# Designing a minibinder for a Haliscomenobacter response regulator

How does a small protein grip a surface where oily side chains sit among charged ones? This site on a response regulator receiver protein from Haliscomenobacter mixes hydrophobic groups with acids, bases and exposed loop backbone. Covering it means burying the greasy parts without stranding polar groups away from water.

Target sequence: MKTNKTLLIIDDEVDVCTLLRRSFRGEFKIVEAAYLLNDALSLAERIHPDIVLLDNNLPDGQGIDFIQRFKSINPSMRIVVISAMDLHSEAIAAGANAFLGKPLKMEAIREAICA

Starting binder, 94 residues: MKEFLIKFLKELEESFKKFVKENGFSEESIKKFFEELLKKYVKDLDEDEKELIRIFILFFLRNIRYINSGNSSEVIEYIEDYVEELIKIVKKEQ

In silico complex, binder last:
Amino acid sequence: MKTNKTLLIIDDEVDVCTLLRRSFRGEFKIVEAAYLLNDALSLAERIHPDIVLLDNNLPDGQGIDFIQRFKSINPSMRIVVISAMDLHSEAIAAGANAFLGKPLKMEAIREAICA
Amino acid sequence: MKEFLIKFLKELEESFKKFVKENGFSEESIKKFFEELLKKYVKDLDEDEKELIRIFILFFLRNIRYINSGNSSEVIEYIEDYVEELIKIVKKEQ
Repeated sequence: MKTNKTLLIIDDEVDVCTLLRRSFRGEFKIVEAAYLLNDALSLAERIHPDIVLLDNNLPDGQGIDFIQRFKSINPSMRIVVISAMDLHSEAIAAGANAFLGKPLKMEAIREAICA
Repeated sequence: MKEFLIKFLKELEESFKKFVKENGFSEESIKKFFEELLKKYVKDLDEDEKELIRIFILFFLRNIRYINSGNSSEVIEYIEDYVEELIKIVKKEQ
């Protein structure tokens, strides 16, 4: 079912972004991807995403450290952090709305971003 | 055309579950399983179908690294989840 919301996927793994964009194409108004945190901030300023799927480990920093910058663009932004490390408490303390540990199930991603 | 891909994905799922139940798994053995499977079918798939399967395999392999090698039932849960998603993509993009 299509929503009128914009999803931004932030992950340096191109194949992850490609699969997720294909999975959610047609379910969101816009689905975009960025592969670096600073590029993602610039993109977020242009498209004002409603939902951000944020991998924590990126070449230009840690996603958790950028959460407040994303929230300054839109305080209502839903931020879902993904990590292989157990960072649930840290992500929530930084302002994330949800946390998904790797390994990822597509069902869990859907629940976190479509809810 | 897309009927073949959906049938292939269902066969992939069943073959993978049988392989894991009979042999256990490692990242390397799963990689070899997919490589052998693709050799058989690559000529029957168009360019988009090959790309979709390629990105699926890469995504799956990256995620199973976090699954204990003794936990075949968990790996089976992941292949089921991912194949279900792939079939959704295929039907949606028809």

All structures and outcomes here were computed, and none was measured. The binder met the target mainly through its third and fourth helices. Each mutant carried one binder substitution and was compared with the parent sequence, the best design up to that point.

1. L86A trimmed a helix 4 leucine that only grazed the target's L19. The mutant was predicted to bind more weakly. Alanine made no lasting contact, and the binder's D48 lost its salt bridge to the target's R22. The leucine may have braced the binder's own helices.

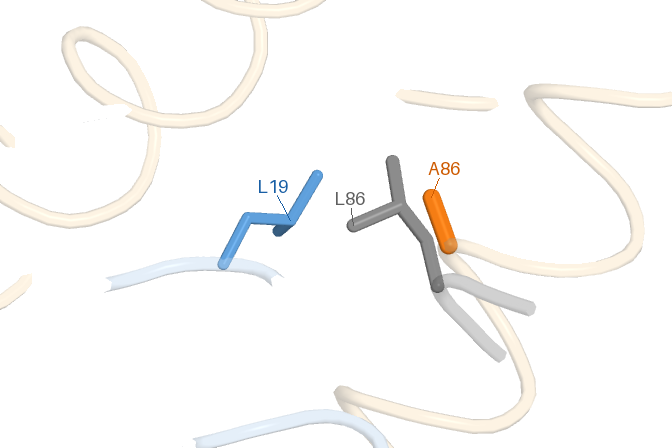
L86A near the target's L19, with the old side chain gray, the new one orange and target residues blue. These views use one predicted model apiece and draw its polar contacts as dashes; the discussion ignores those that don't recur across predictions.

2. E85D shortened a helix 4 glutamate that lay against the target's S23 and M106, hydrogen bonded to S23 and paired with R110. The modelled interaction got weaker. Aspartate kept only the M106 contact. It had the same charge but was probably too short to reach the polar partners.

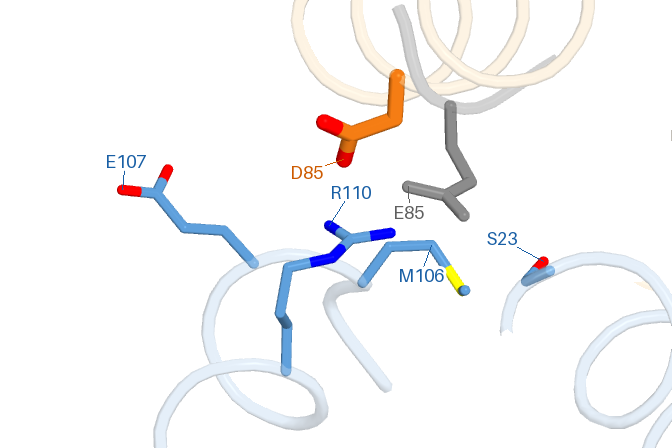
E85D with the target's S23, M106, E107 and R110.

3. L52D put an acid in helix 3, where leucine had rested against the target's R22. Predicted binding was about the same. Aspartate formed a salt bridge with R22 while the binder's D48 lost its own, so one ion pair may simply have replaced another.

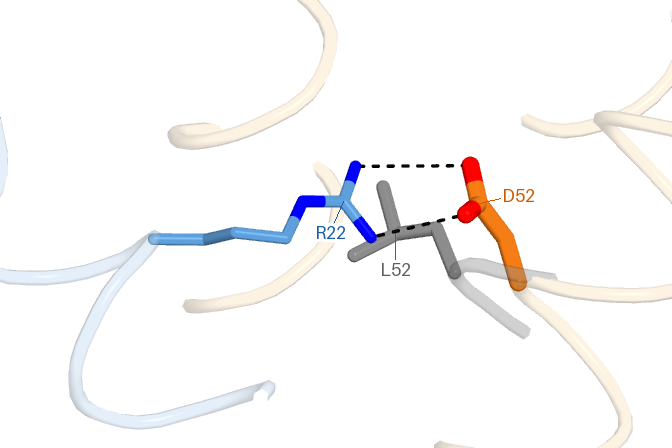
L52D beside the target's R22.

4. L52F swapped that same leucine, next to the target's R22, for an aromatic ring. This mutant was predicted to bind more weakly. Phenylalanine still touched R22, but the binder lost its D48 and E77 salt bridges and F59's contact with the target's M106. The extra bulk may have shifted the fit.

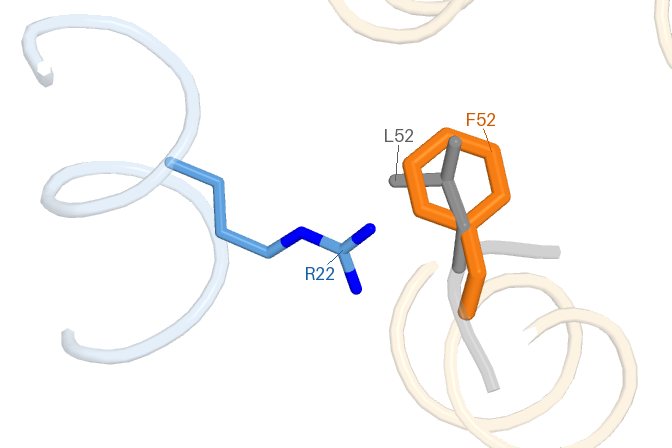
L52F beside the target's R22.

5. L58D replaced a helix 3 leucine that leaned on the target's D15. The modelled interaction was essentially unchanged, although two negative charges now sat close together. The contacts did not explain why this was tolerated.

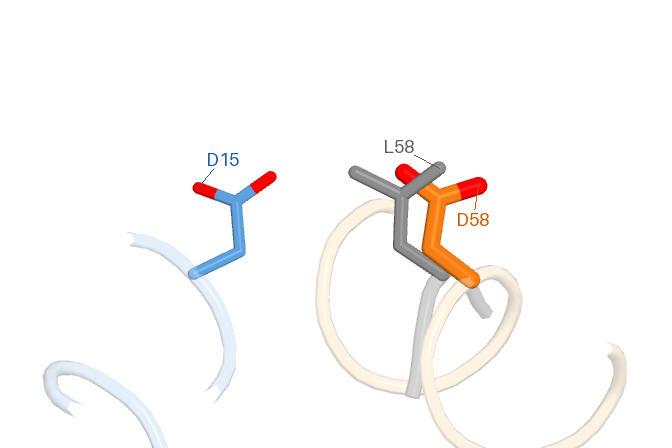
L58D with the target's D15.

6. I67E introduced a charge in a binder loop, where isoleucine had touched the target's P103. Weaker binding was predicted. Glutamate still met the proline, but a nonpolar ring offers a carboxylate no partner, which likely made it a poor neighbor.

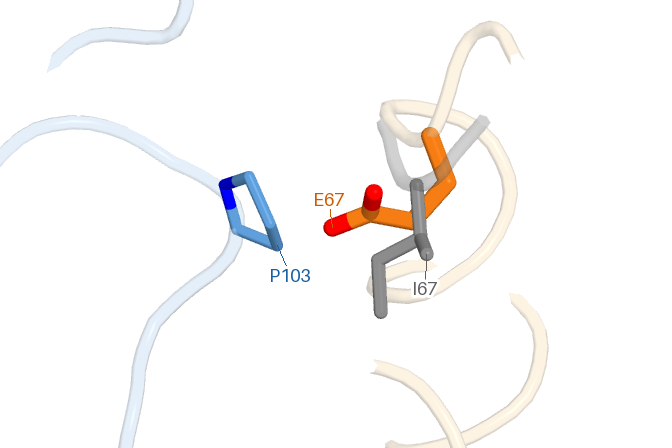
I67E next to the target's P103.

7. E77D shortened the helix 4 acid that formed a salt bridge with the target's K105. The modelled interaction held about level. Aspartate only brushed the lysine, suggesting that this ion pair had contributed little.

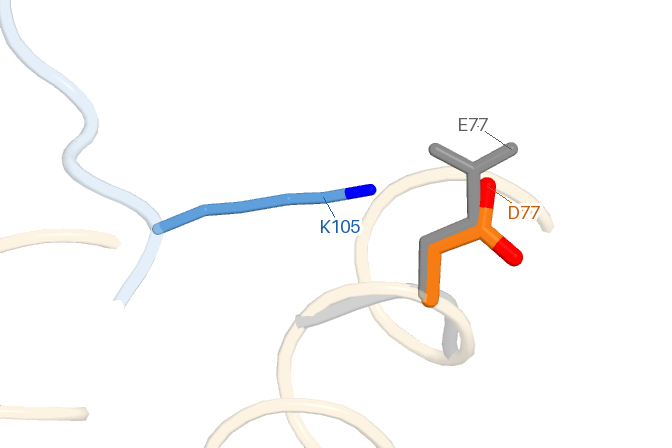
E77D and the target's K105.

8. I67L exchanged the loop isoleucine on the target's P103 for its isomer. Predicted binding hardly moved. Leucine kept the proline contact, so nonpolar character seemed to matter more here than the exact branching.

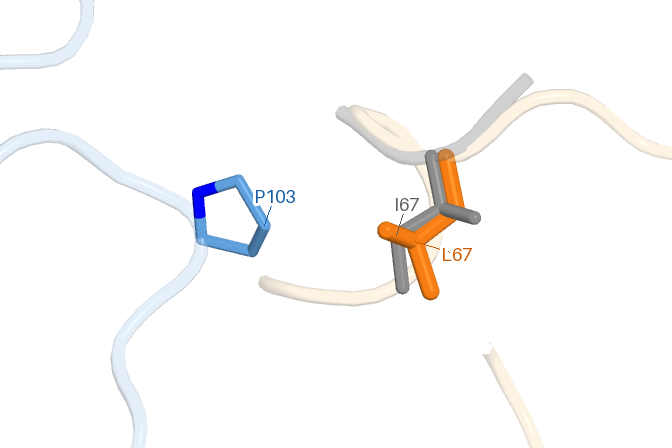
I67L next to the target's P103.

9. I55Y enlarged a helix 3 residue that lay across the target's D15, T18 and L19. The mutant was predicted to bind about as tightly as the parent sequence. Tyrosine kept D15 and T18 and traded L19 for V14, perhaps covering a comparable patch.

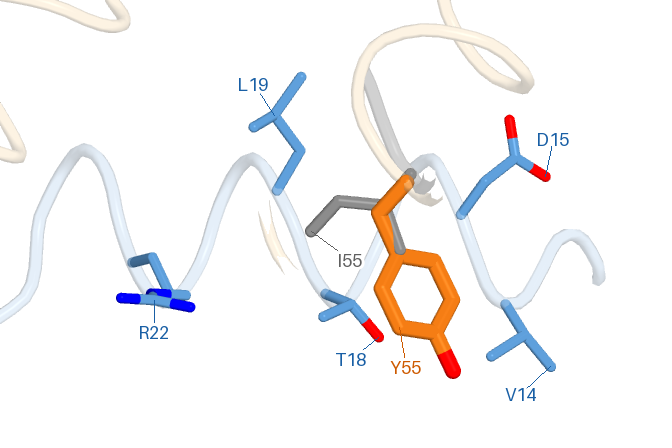
I55Y with the target's V14, D15, T18, L19 and R22.

10. R62L removed a helix 3 arginine that touched the target's E13 and formed salt bridges with E13 and D15. The modelled interaction got stronger, and this mutant became the parent sequence. Leucine made only a glancing contact with the target's V16, so the contacts did not explain the gain. Possibly the salt bridges had not repaid the cost of immobilizing and dehydrating arginine, while leucine suited the helix and its nonpolar neighbor.

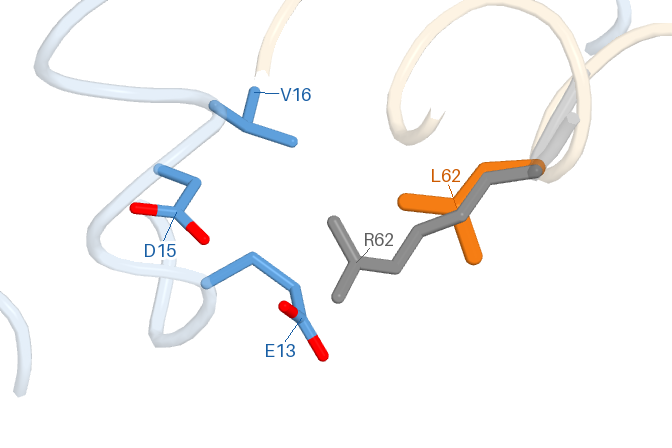
R62L with the target's E13, D15 and V16.

11. E49D shortened a helix 3 acid that had no persistent contact with the target. Predicted binding stayed much the same. Aspartate was equally unengaged, as might be expected for a conservative substitution outside the interface.

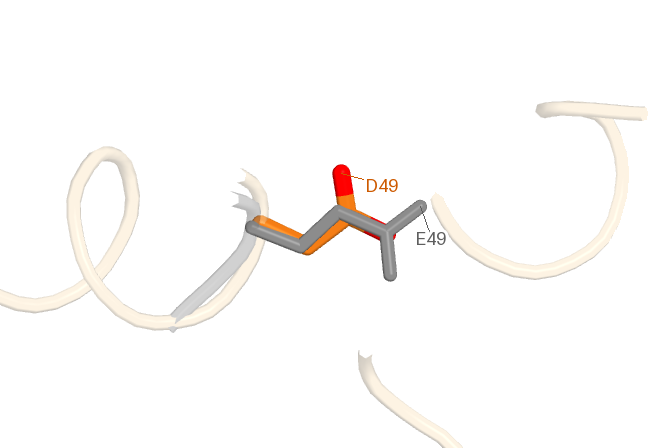
E49D, with no target residue close enough to be drawn.

12. Y78I replaced a helix 4 tyrosine that lay along the target's P103, L104 and K105 and hydrogen bonded to the P103 backbone. The mutant was predicted to bind more tightly and became the parent sequence, with R62L retained. Isoleucine touched P103 and K105 without the hydrogen bond, and the binder's Y66 lost contact with P103. A compact hydrophobe may have fitted this loop more comfortably, though the contacts alone did not show why.

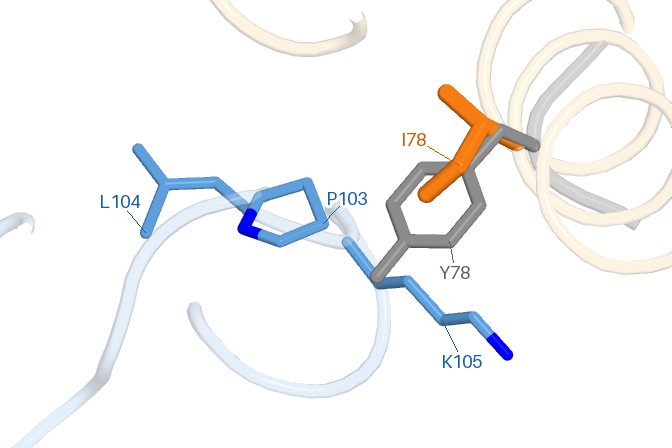
Y78I against the target's P103, L104 and K105.

13. L62V shrank the new helix 3 leucine, which in this parent sequence lightly touched the target's E13 and V16. The modelled interaction got weaker. Valine made no lasting contact. Its shorter reach or poorer fit to a helix could be responsible, so being nonpolar was apparently not enough.

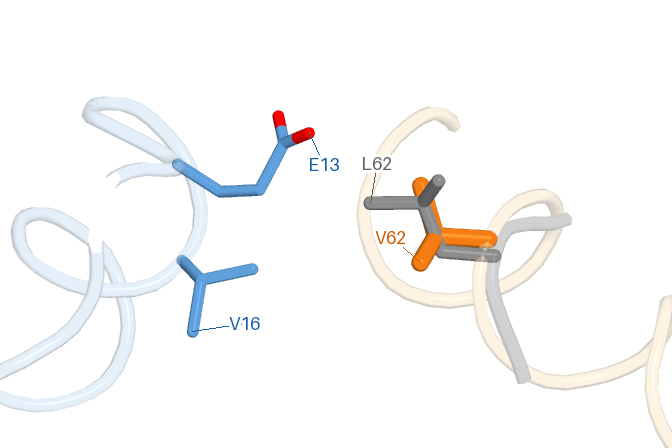
L62V with the target's E13 and V16.

14. L52Y placed a phenol ring where leucine met the target's R22. This mutant was predicted to bind far more weakly. Tyrosine touched L19 and R22 and hydrogen bonded to S23, but the binder's I55 lost the target's D15, and its Y82 moved its side-chain packing from L104 to K105. As with phenylalanine, a large ring probably disturbed the surrounding fit.

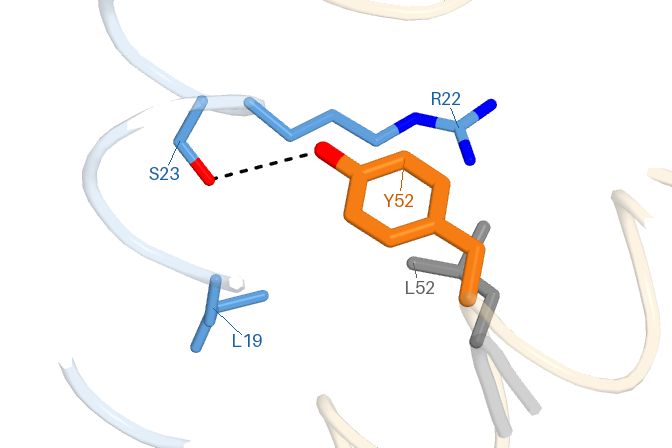
L52Y with the target's L19, R22 and S23.

15. K2H changed a loop lysine near the binder's N-terminus that made no regular contact with the target. No clear change in binding was predicted. Histidine also stayed out of the interface, which likely explained the indifference.

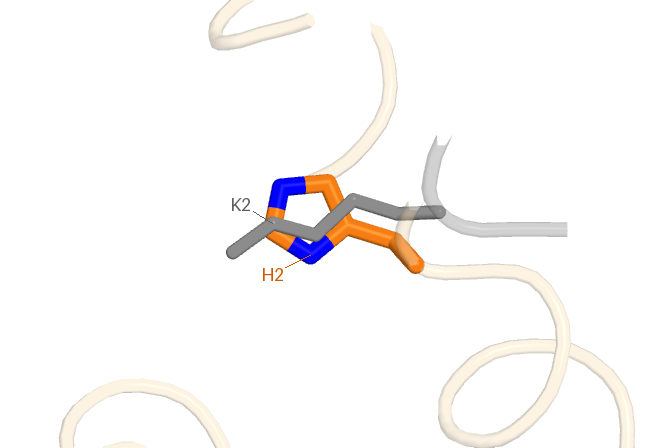
K2H, with no target residue near enough to be shown.

16. I55A cut back the helix 3 isoleucine spanning the target's D15, T18 and L19. The modelled interaction weakened. Alanine reached only D15, although the binder's E51 gained a salt bridge with the target's R22. Since tyrosine had been tolerated, this position seemed to need enough bulk to cover the target helix.

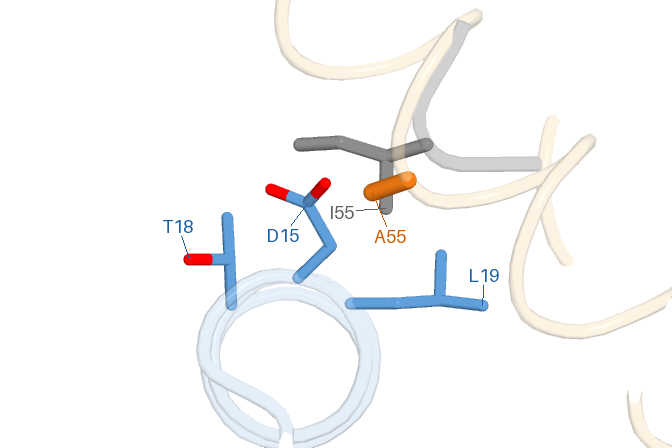
I55A with the target's D15, T18 and L19.

The best design overall carried R62L and Y78I. It was predicted to bind more tightly than the starting binder, and its interface was modelled with confidence.

Final sequence: MKEFLIKFLKELEESFKKFVKENGFSEESIKKFFEELLKKYVKDLDEDEKELIRIFILFFLLNIRYINSGNSSEVIEIIEDYVEELIKIVKKEQ

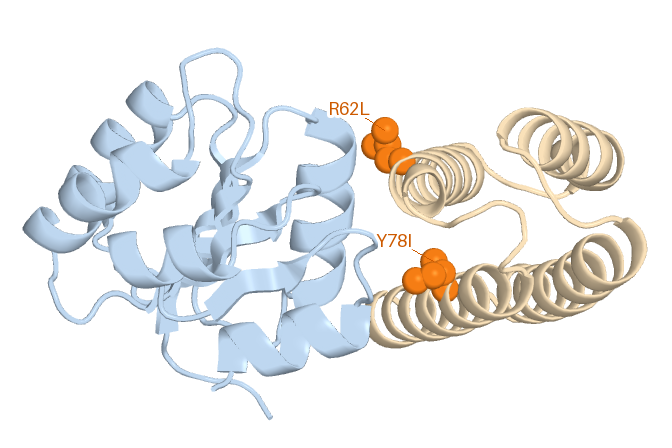
The final complex, with the target pale blue, the binder pale orange and the side chains that differ from the start as orange spheres.

For this target, the predictions favor well-sized hydrophobic side chains in the binder: a substantial residue at 55 over the target's D15 and T18, leucine at 62 near V16, isoleucine or leucine at 67 on P103, and isoleucine at 78 against P103 and K105. They also favor keeping leucine at 86, and glutamate at 85 to reach the target's S23 and R110. Position 52 accepted leucine or aspartate beside R22.

Other binder residues carried much of the modelled interface but were never varied. F59 covered the target's V16, L19, L104 and M106, while N63, D81 and Y82 hydrogen bonded to the backbone between L104 and E107. D48 and E93 paired with the target's R22.

The predictions argue against aromatic rings at binder position 52, glutamate at 67, and shrinking to alanine at 55 or 86, valine at 62 or aspartate at 85. They also caution against prizing every polar contact, since both gains in predicted binding came from giving up salt bridges or a hydrogen bond for an aliphatic side chain.